Heavy- and light-chain substitutions in an antibody Fv against a Listeria DUF2247 family protein

The target is a DUF2247 family protein from Listeria; the sequence may be one domain of it.

Target: MFRLLDLVAESGENDLKSYYRWRWVLVNDLLNSIMDKGYVDALLEISEFWLDLKSPVDMPFQFQGVENQLTPQEFYTEEYLSKVVLSHKNWLAAEKERVR

Starting antibody Fv, the first template: VH: QVQLQQPGAELVKPGASVKVSCKASGYTGTYYFIYWVKQRPGQGLEWIGRIYQADGKANYNQKFKGKATLTVDKSSSTAYMQLSSLTSEDSAVYYCAISGSPTRPGYAYWGQGTSVTVSS VL: DIVMTQSQKFMSTSVGDRVSVTCKASQNVYIFVAWYQQKPGQSPKALIYSATKRASGVPDRFTGSGSGTDFTLTISNVQSEDLAEYFCQQLFSLPMTFGAGTKLELK

Co-folded model of the target and the binder:
Amino acid sequence: MFRLLDLVAESGENDLKSYYRWRWVLVNDLLNSIMDKGYVDALLEISEFWLDLKSPVDMPFQFQGVENQLTPQEFYTEEYLSKVVLSHKNWLAAEKERVR
Amino acid sequence: QVQLQQPGAELVKPGASVKVSCKASGYTGTYYFIYWVKQRPGQGLEWIGRIYQADGKANYNQKFKGKATLTVDKSSSTAYMQLSSLTSEDSAVYYCAISGSPTRPGYAYWGQGTSVTVSS
Amino acid sequence: DIVMTQSQKFMSTSVGDRVSVTCKASQNVYIFVAWYQQKPGQSPKALIYSATKRASGVPDRFTGSGSGTDFTLTISNVQSEDLAEYFCQQLFSLPMTFGAGTKLELK
């Protein structure tokens, strides 16, 4: 939240278009930042990212146990991380067309 | 600030049921689960289960399946735990708790506890 | 179920001392451990989350350490108000089990 709002304010354009374009950039950066992390750390970082953005209804992510019935042990796995990363990549492709 | 309100005490007869409430105030929608914990004197803390407030889905400690039933009333920000078929083994203090964040494991907020006494 | 073992049920101390309360998990729980303080007649109070991070309002004399299976709560410069029972809890696997507790007592 604070990081994204700071970027929008610094651009001199405090509107919804700037917000969603910066959000796209930050999500893209998130995927790059987790590539070399273990799956527990990666999933925690993704979780903190969306919490910081106030868990918008259009996020490509569900927190541990929320609407997925996963326990922490089932959630924090390499297999689940792969699914989450794929969901974010698909989301980035679709979101890029909408924020042009 | 989040605060969890529970009744102080419940006196019940063997074989009956009791429903313990946990009302949250200051709740902003950043807290996803309400947890329930049992404490008998000298026996420490036992995890009973958790419930996600928004969808009412619960997970239980296998030890408490059939004993405890967790529900929520989203409109009043109140969670409930019903204990059924009560015996003296169910006499304990029962706490509700909420995590401060889904990514920061630990219960940041605890109710004051409800003392359930099962007595003939 | 993951067993959380606090090997010492009681620890005697004096004001100003440094004490360490230990907790061992029967399996890897990564950083998903919390520590709680409980005084008689009160509900537990959060001290440490994510194994090492202090909860809001907790004095810096409380330090959590460890990951994986071995965890420690260290209290430096013990104060009289720190005389309480301390519990660890793992939050990785259901049921999210607690340690049996360690009571810190004044000599």

Every structure and every binding effect described here is a computed prediction, not a laboratory measurement. Residues are numbered sequentially along each chain.

The first mutant combines heavy-chain Y32E with light-chain F92V and L94W. In the template, Y32 has no steady target contact. F92 packs on target Q73 and Y76 and pairs with Q73 backbone to backbone, while L94 packs on T71 and P72. Note: Y32E + F92V + L94W is expected to weaken the complex with the target by a large margin, so the template stands. The model cannot place this mutant with confidence, so there are no new contacts to read. One likely factor is that V92 is too small to replace the aromatic ring of F92, but the three substitutions are not separated.

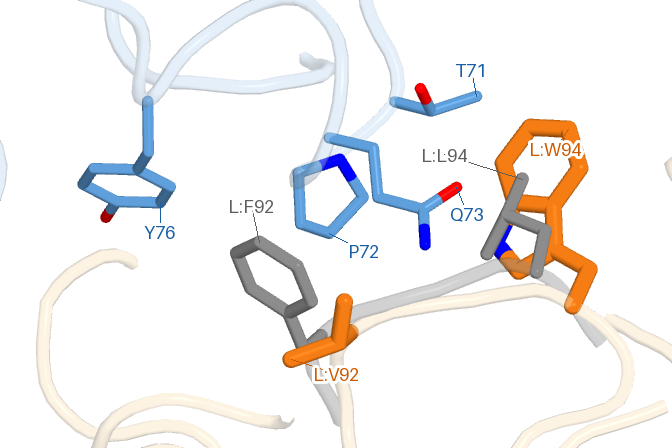
Light-chain F92V and L94W near target T71, P72, Q73 and Y76, with the old side chains gray, the new ones orange and the target's residues blue. Each close-up shows one of several predicted models, with close polar atoms joined by dashes; the discussion ignores those that don't recur across predictions.

The next mutant pairs heavy-chain Y52R with light-chain I31M. Y52 packs on target V66, and I31 only grazes L44. Modeling suggests that, upon Y52R + I31M, the binder plainly loses affinity for the target, and the template is kept. R52 hydrogen-bonds to the backbone of G65, V66 and N68 and to Q69, and M31 packs on V40 and L44. The pose shifts, and heavy-chain R50 loses its hydrogen bond to Q64. New contacts outnumber lost ones, so the contacts do not explain the result; losing the aromatic ring of Y52 may contribute.

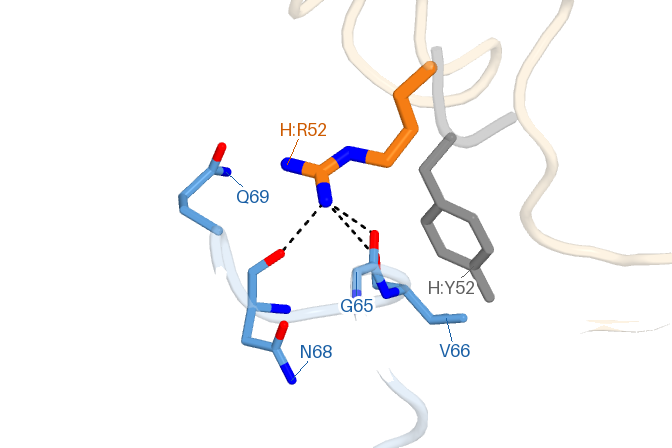
Heavy-chain Y52R with target G65, V66, N68 and Q69.

Light-chain Y30W and L91M come together in the next mutant. Y30 hydrogen-bonds to target Y39 and packs on V40, while L91 lightly touches P72. Against the template, the Y30W + L91M variant is predicted to lose plainly on affinity, and it is not carried forward. W30 keeps V40 but not the bond to Y39, and M91 touches P72 as lightly as before. The pose also shifts, moving heavy-chain F33, R50 and Y52 onto Q69. The bulk of tryptophan may suit position 30 poorly.

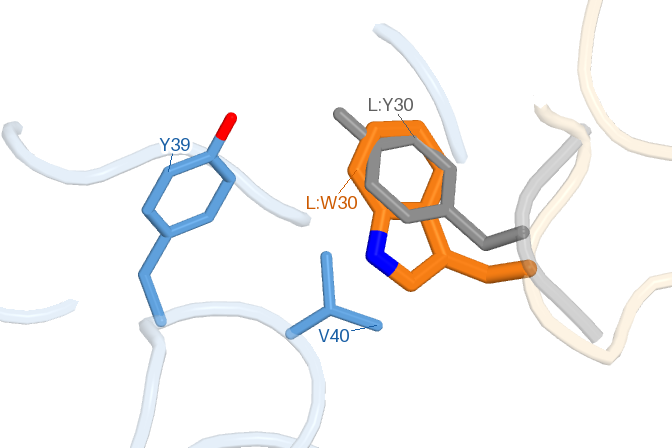
Light-chain Y30W with target Y39 and V40.

The next mutant joins heavy-chain Y31K to light-chain L94I. Y31 has no steady target contact; L94 packs on target T71 and P72. Note: Y31K + L94I is expected to strengthen the complex with the target, a plain gain, and both substitutions enter the template. K31 packs on E67 and forms a salt bridge with it, while I94 keeps T71 and gives up P72. The pose shifts so that heavy-chain F33 and Y52 pack on Q69, and R50 bonds to the Q69 backbone instead of the Q64 side chain. The attraction between K31 and acidic E67 is a likely contributor.

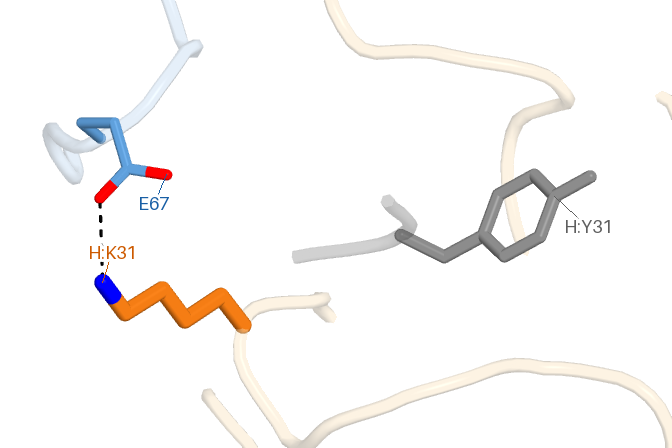
Heavy-chain Y31K near target E67, with the old binder laid onto the new pose.

From this template, the next mutant carries heavy-chain K31I + T103F. K31 holds the salt bridge to target E67, and T103 packs on L51 and F63. Modeling suggests that, upon K31I + T103F, the binder retains about the same affinity for the target, so the template does not change. I31 has no steady contact, while F103 packs on S47, E48, L51 and F63. The pose shifts, returning F33 to G65 and Y52 to V66. The larger surface of F103 may offset the lost charge pair.

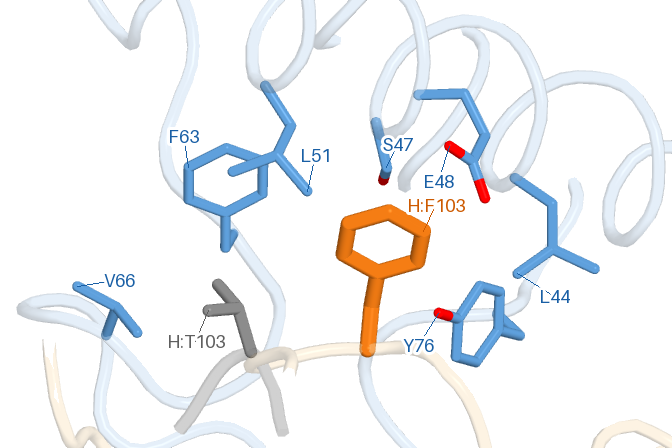
Heavy-chain T103F with target L44, S47, E48, L51, F63, V66 and Y76.

Heavy-chain K57Q + P102I follows. K57 brushes target Q69, and P102 packs on G65 and V66. Against the template, the K57Q + P102I variant is predicted to lose plainly on affinity, and the template is retained. Q57 now packs on Q69, and I102 packs on F63 and V66. Elsewhere, T103 leaves L51, and light-chain K53 loses a salt bridge with E48. That lost charge pair is a plausible cost, though neither substitution is tested alone.

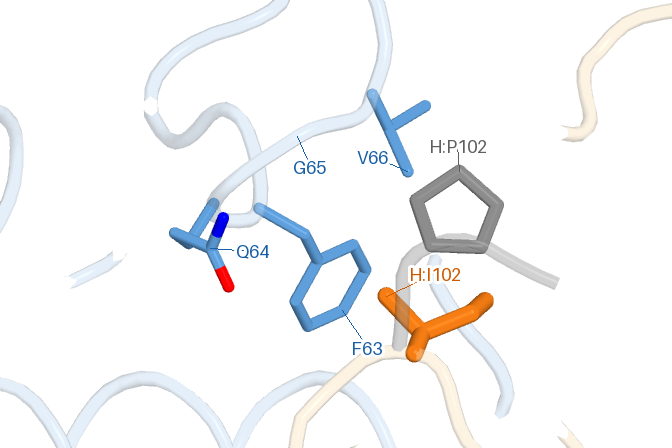
Heavy-chain P102I with target F63, Q64, G65 and V66.

The next mutant has heavy-chain F33W + D55E. F33 packs on target Q69, and D55 hydrogen-bonds to the same residue. Note: F33W + D55E is expected to weaken the complex with the target, a plain loss, and neither substitution is kept. W33 still packs on Q69 and adds a hydrogen bond to the G65 backbone; E55 keeps its bond to Q69. Y52 and P102 also gain contacts, but light-chain K53 loses its salt bridge with E48. The local contacts do not account for the loss, although the missing charge pair may contribute.

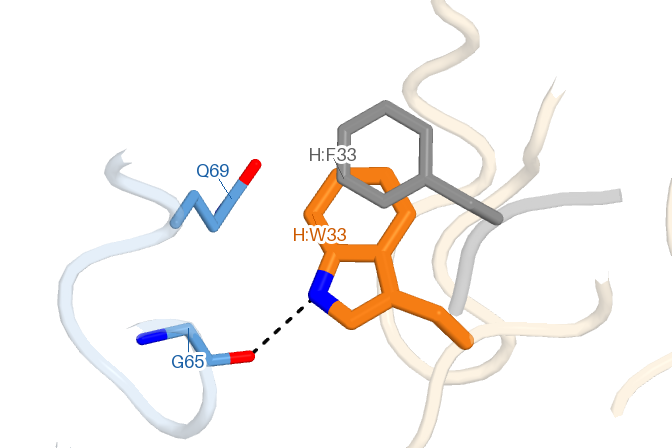
Heavy-chain F33W with target G65 and Q69.

Heavy-chain F33L + P102F is combined with light-chain Y30W. In the template, F33 packs on target Q69, P102 on G65 and V66, and Y30 on V40. Modeling suggests that, upon F33L + P102F + Y30W, the binder plainly loses affinity for the target, and the template stands. L33 merely brushes G65, F102 reaches only V66, and W30 stays on V40. Phenylalanine may fit less well than compact proline at position 102, but the three effects cannot be separated.

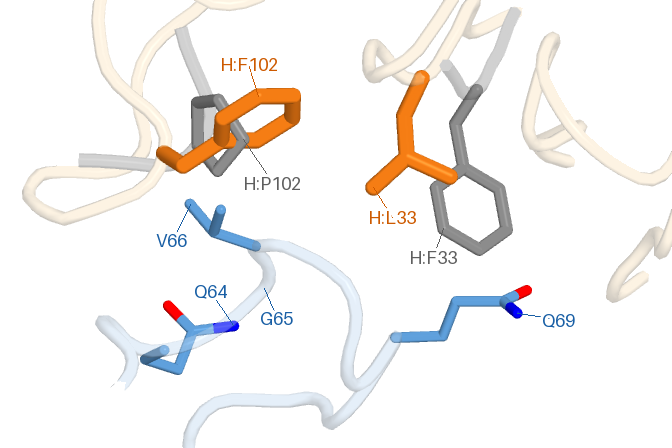
Heavy-chain P102F and F33L with target Q64, G65, V66 and Q69.

Three heavy-chain substitutions make the next mutant: F33H + S101G + P105L. F33 packs on target Q69, while S101 and P105 have no steady target contact. Against the template, the F33H + S101G + P105L variant is predicted to win plainly on affinity, and all three are carried forward. H33 only skims G65 and Q69, and G101 still makes no steady contact, but L105 packs on P72. Light-chain F32 also gains packing on V40. Nonpolar contact between L105 and P72 is a likely help, though no single substitution can claim the gain.

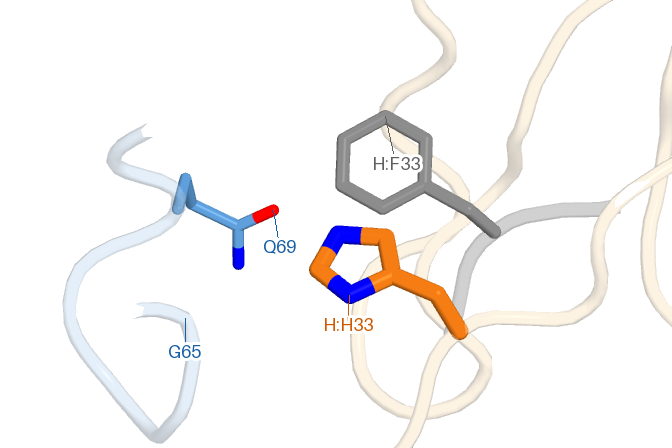
Heavy-chain F33H with target G65 and Q69.

Heavy-chain R50K and light-chain S93R form the next mutant. R50 hydrogen-bonds to the backbone of target Q69, and S93 packs on Q73. Note: R50K + S93R is expected to weaken the complex with the target by a large margin, so the template is unchanged. K50 has no steady contact, while R93 still packs on Q73. The pose shifts; D55 loses its bond to Q69, and light-chain F32 leaves P72. Lysine keeps the positive charge of R50 but not its hydrogen bond, a possible source of the loss.

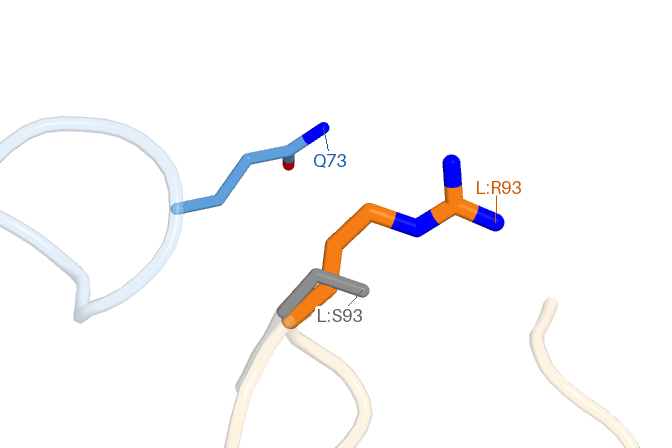
Light-chain S93R with target Q73.

The next mutant carries heavy-chain K31L + D55N. K31 packs on target V66 and E67 and has a salt bridge with E67, while D55 hydrogen-bonds to Q69. Modeling suggests that, upon K31L + D55N, the binder loses much of its affinity for the target, and the template is kept. Neither L31 nor N55 makes a steady contact. Uncharged leucine cannot pair with E67, which probably contributes, but the loss cannot be divided between the two positions.

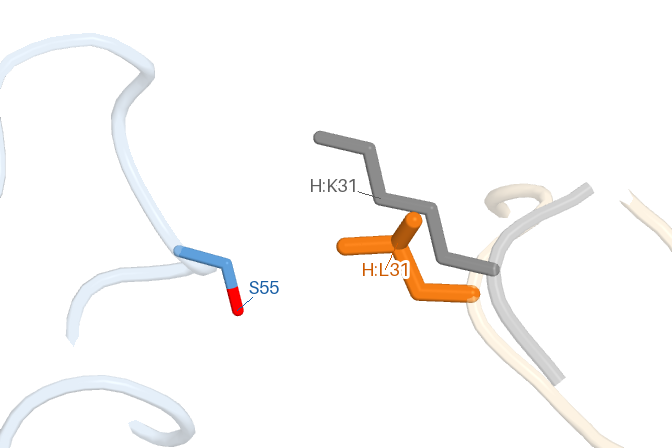
Heavy-chain K31L near target S55, with the old binder laid onto the new pose.

Heavy-chain P102N comes with light-chain M96V. P102 packs on target F63 and V66, and M96 lightly touches P72. Against the template, the P102N + M96V variant is predicted to lose on affinity by a wide margin, and neither substitution is adopted. No reliable arrangement of this complex emerges, so its contacts cannot be read. Polar asparagine is probably a poor match for nonpolar F63 and V66, though M96V may also matter.

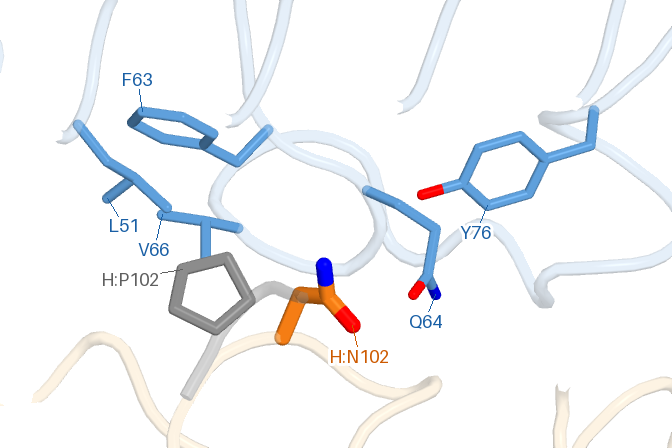
Heavy-chain P102N with target L51, F63, Q64, V66 and Y76, the variant laid onto the earlier design's pose.

Next, heavy-chain R50Q joins light-chain F92M + S93T. R50 bonds to the target Q69 backbone; F92 packs on P72 and Q73 and pairs with Q73 backbone to backbone; S93 packs on Q73. Note: R50Q + F92M + S93T is expected to weaken the complex with the target by a large margin, so the template remains. Q50 has no steady contact, M92 only skims P72, and T93 only skims Q73. Light-chain F32 also leaves P72. The broad loss of contacts fits the outcome without showing which substitution matters most.

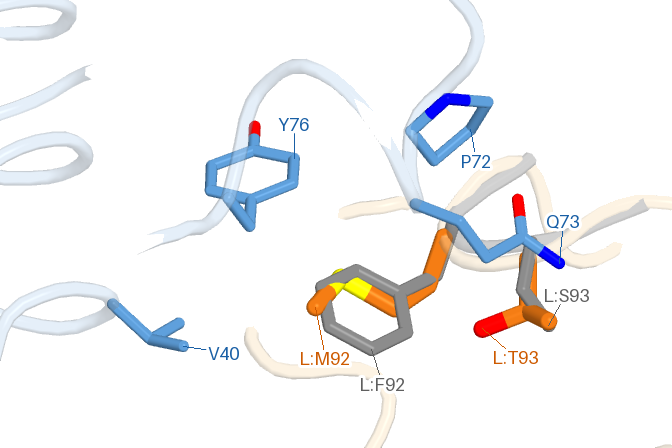
Light-chain F92M and S93T with target V40, P72, Q73 and Y76, the old binder laid onto the new pose.

Heavy-chain T103L is joined by light-chain Y30L + I31Q. T103 packs on target E48 and L51 and hydrogen-bonds to E48; Y30 bonds to Y39 and packs on V40; I31 packs on L44. Modeling suggests that, upon T103L + Y30L + I31Q, the binder retains about the same affinity for the target, and the template stays in place. L103 packs on S47, E48 and L51, L30 keeps only V40, and Q31 brushes V40 and L44. Added nonpolar surface at L103 may offset the lost hydrogen bonds.

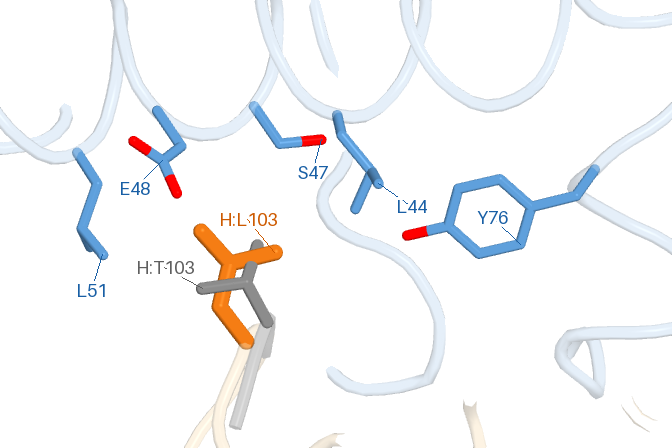
Heavy-chain T103L with target L44, S47, E48, L51 and Y76.

Light-chain Y30K + L91D makes up the next mutant. Y30 bonds to target Y39 and packs on V40, while L91 grazes P72. Against the template, the Y30K + L91D variant is predicted to roughly tie on affinity, so it is not carried forward. K30 packs on and hydrogen-bonds to Y39 and also bonds to the Y76 backbone; D91 still grazes P72. Heavy-chain P102 gains L51 and T103 gains L44, but D55 loses Q69. These gains and losses may roughly cancel.

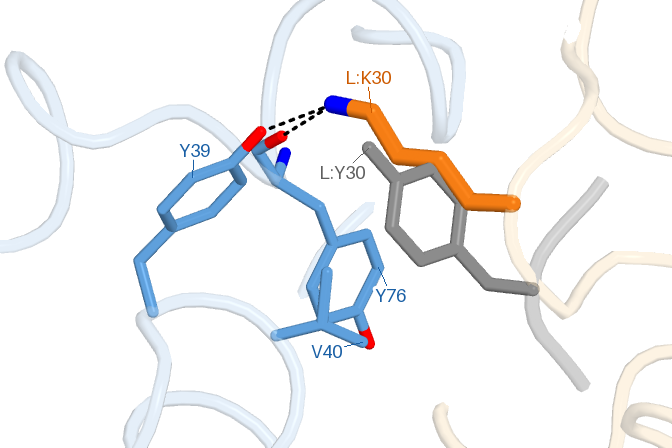
Light-chain Y30K with target Y39, V40 and Y76.

Heavy-chain K31R is tested with light-chain F32W + F92L. K31 packs on target V66 and E67 and has the salt bridge to E67; F32 packs on V40, P72 and Y76; F92 packs on P72 and Q73 and has the backbone pairing with Q73. Note: K31R + F32W + F92L is expected to weaken the complex with the target by a large margin, and the template is kept. The complex has no dependable predicted pose. Because R31 keeps the positive charge, the two light-chain changes are the likelier trouble, but this mutant cannot prove it.

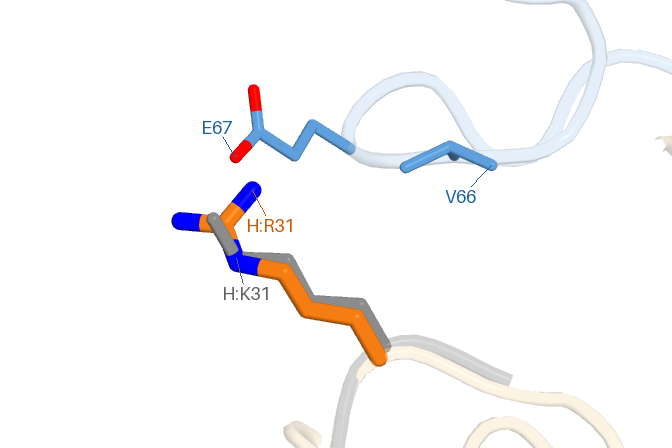
Heavy-chain K31R with target V66 and E67, the variant laid onto the earlier design's pose.

Heavy-chain R104H and light-chain Y30E make the next mutant. R104 has no steady target contact in the template, while Y30 hydrogen-bonds to target Y39 and packs on V40. Modeling suggests that, upon R104H + Y30E, the binder plainly gains affinity for the target, and both substitutions enter the template. E30 keeps both of the contacts made by Y30, and H104 still has no steady contact. P102 gains L51, T103 gains L44, and D55 loses Q69. Much the same shifts accompany Y30K + L91D, which roughly ties, so the contacts do not explain this gain.

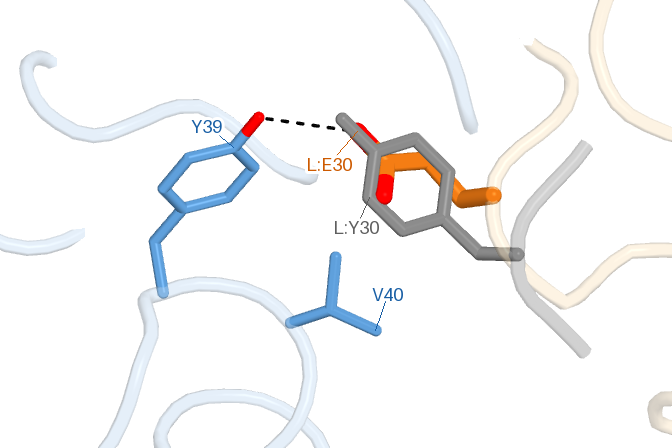
Light-chain Y30E with target Y39 and V40.

This last template is the overall best, with a large predicted improvement over the starting design. It carries heavy-chain Y31K, F33H, S101G, R104H and P105L, and light-chain Y30E and L94I.

Final antibody Fv: VH: QVQLQQPGAELVKPGASVKVSCKASGYTGTKYHIYWVKQRPGQGLEWIGRIYQADGKANYNQKFKGKATLTVDKSSSTAYMQLSSLTSEDSAVYYCAISGGPTHLGYAYWGQGTSVTVSS VL: DIVMTQSQKFMSTSVGDRVSVTCKASQNVEIFVAWYQQKPGQSPKALIYSATKRASGVPDRFTGSGSGTDFTLTISNVQSEDLAEYFCQQLFSIPMTFGAGTKLELK

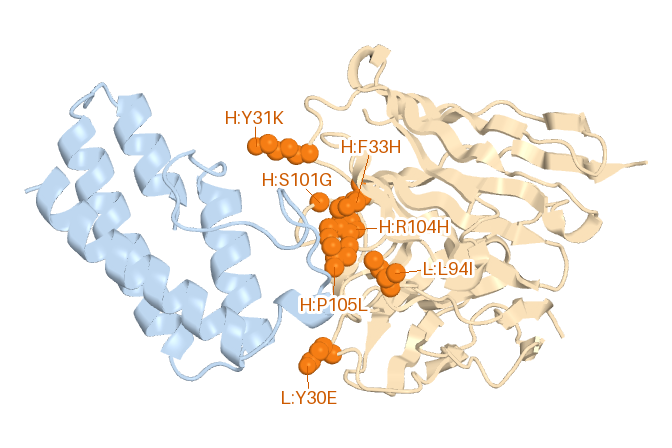
The whole final complex, with the target pale blue, the binder pale orange, and the side chains that differ from the start shown as orange spheres.

Taken together, the predictions favor a binder that matches charge at the target's acidic residues and keeps compact or aromatic groups on its nonpolar patches. On the heavy chain, K31 pairs with E67; leucine there accompanies a large loss, while isoleucine ties only alongside T103F. R50 should stay, since lysine and glutamine both lose its bond to the Q69 backbone and both fall in much weaker mutants. P102 suits L51, F63 and V66, and isoleucine, phenylalanine and asparagine all appear in losing mutants. Position 103 is more forgiving: threonine, phenylalanine and leucine all find contacts near E48. L105 adds nonpolar contact with P72, and H33 belongs to the same winning set, so their shares are unknown.

On the light chain, F92 looks important beside P72 and Q73, as valine, methionine and leucine all occur in large losses. F32 covers V40, P72 and Y76, and its one replacement, tryptophan, also sits in a large loss. Position 30 accepts glutamate, lysine or leucine near Y39 and V40, but tryptophan appears only in weaker mutants. A small residue such as S93 beside Q73 and a modest nonpolar one such as I94 against T71 are the safer choices. Most of these substitutions were tested in company, so each lesson is a lead for single-residue tests, not a settled rule.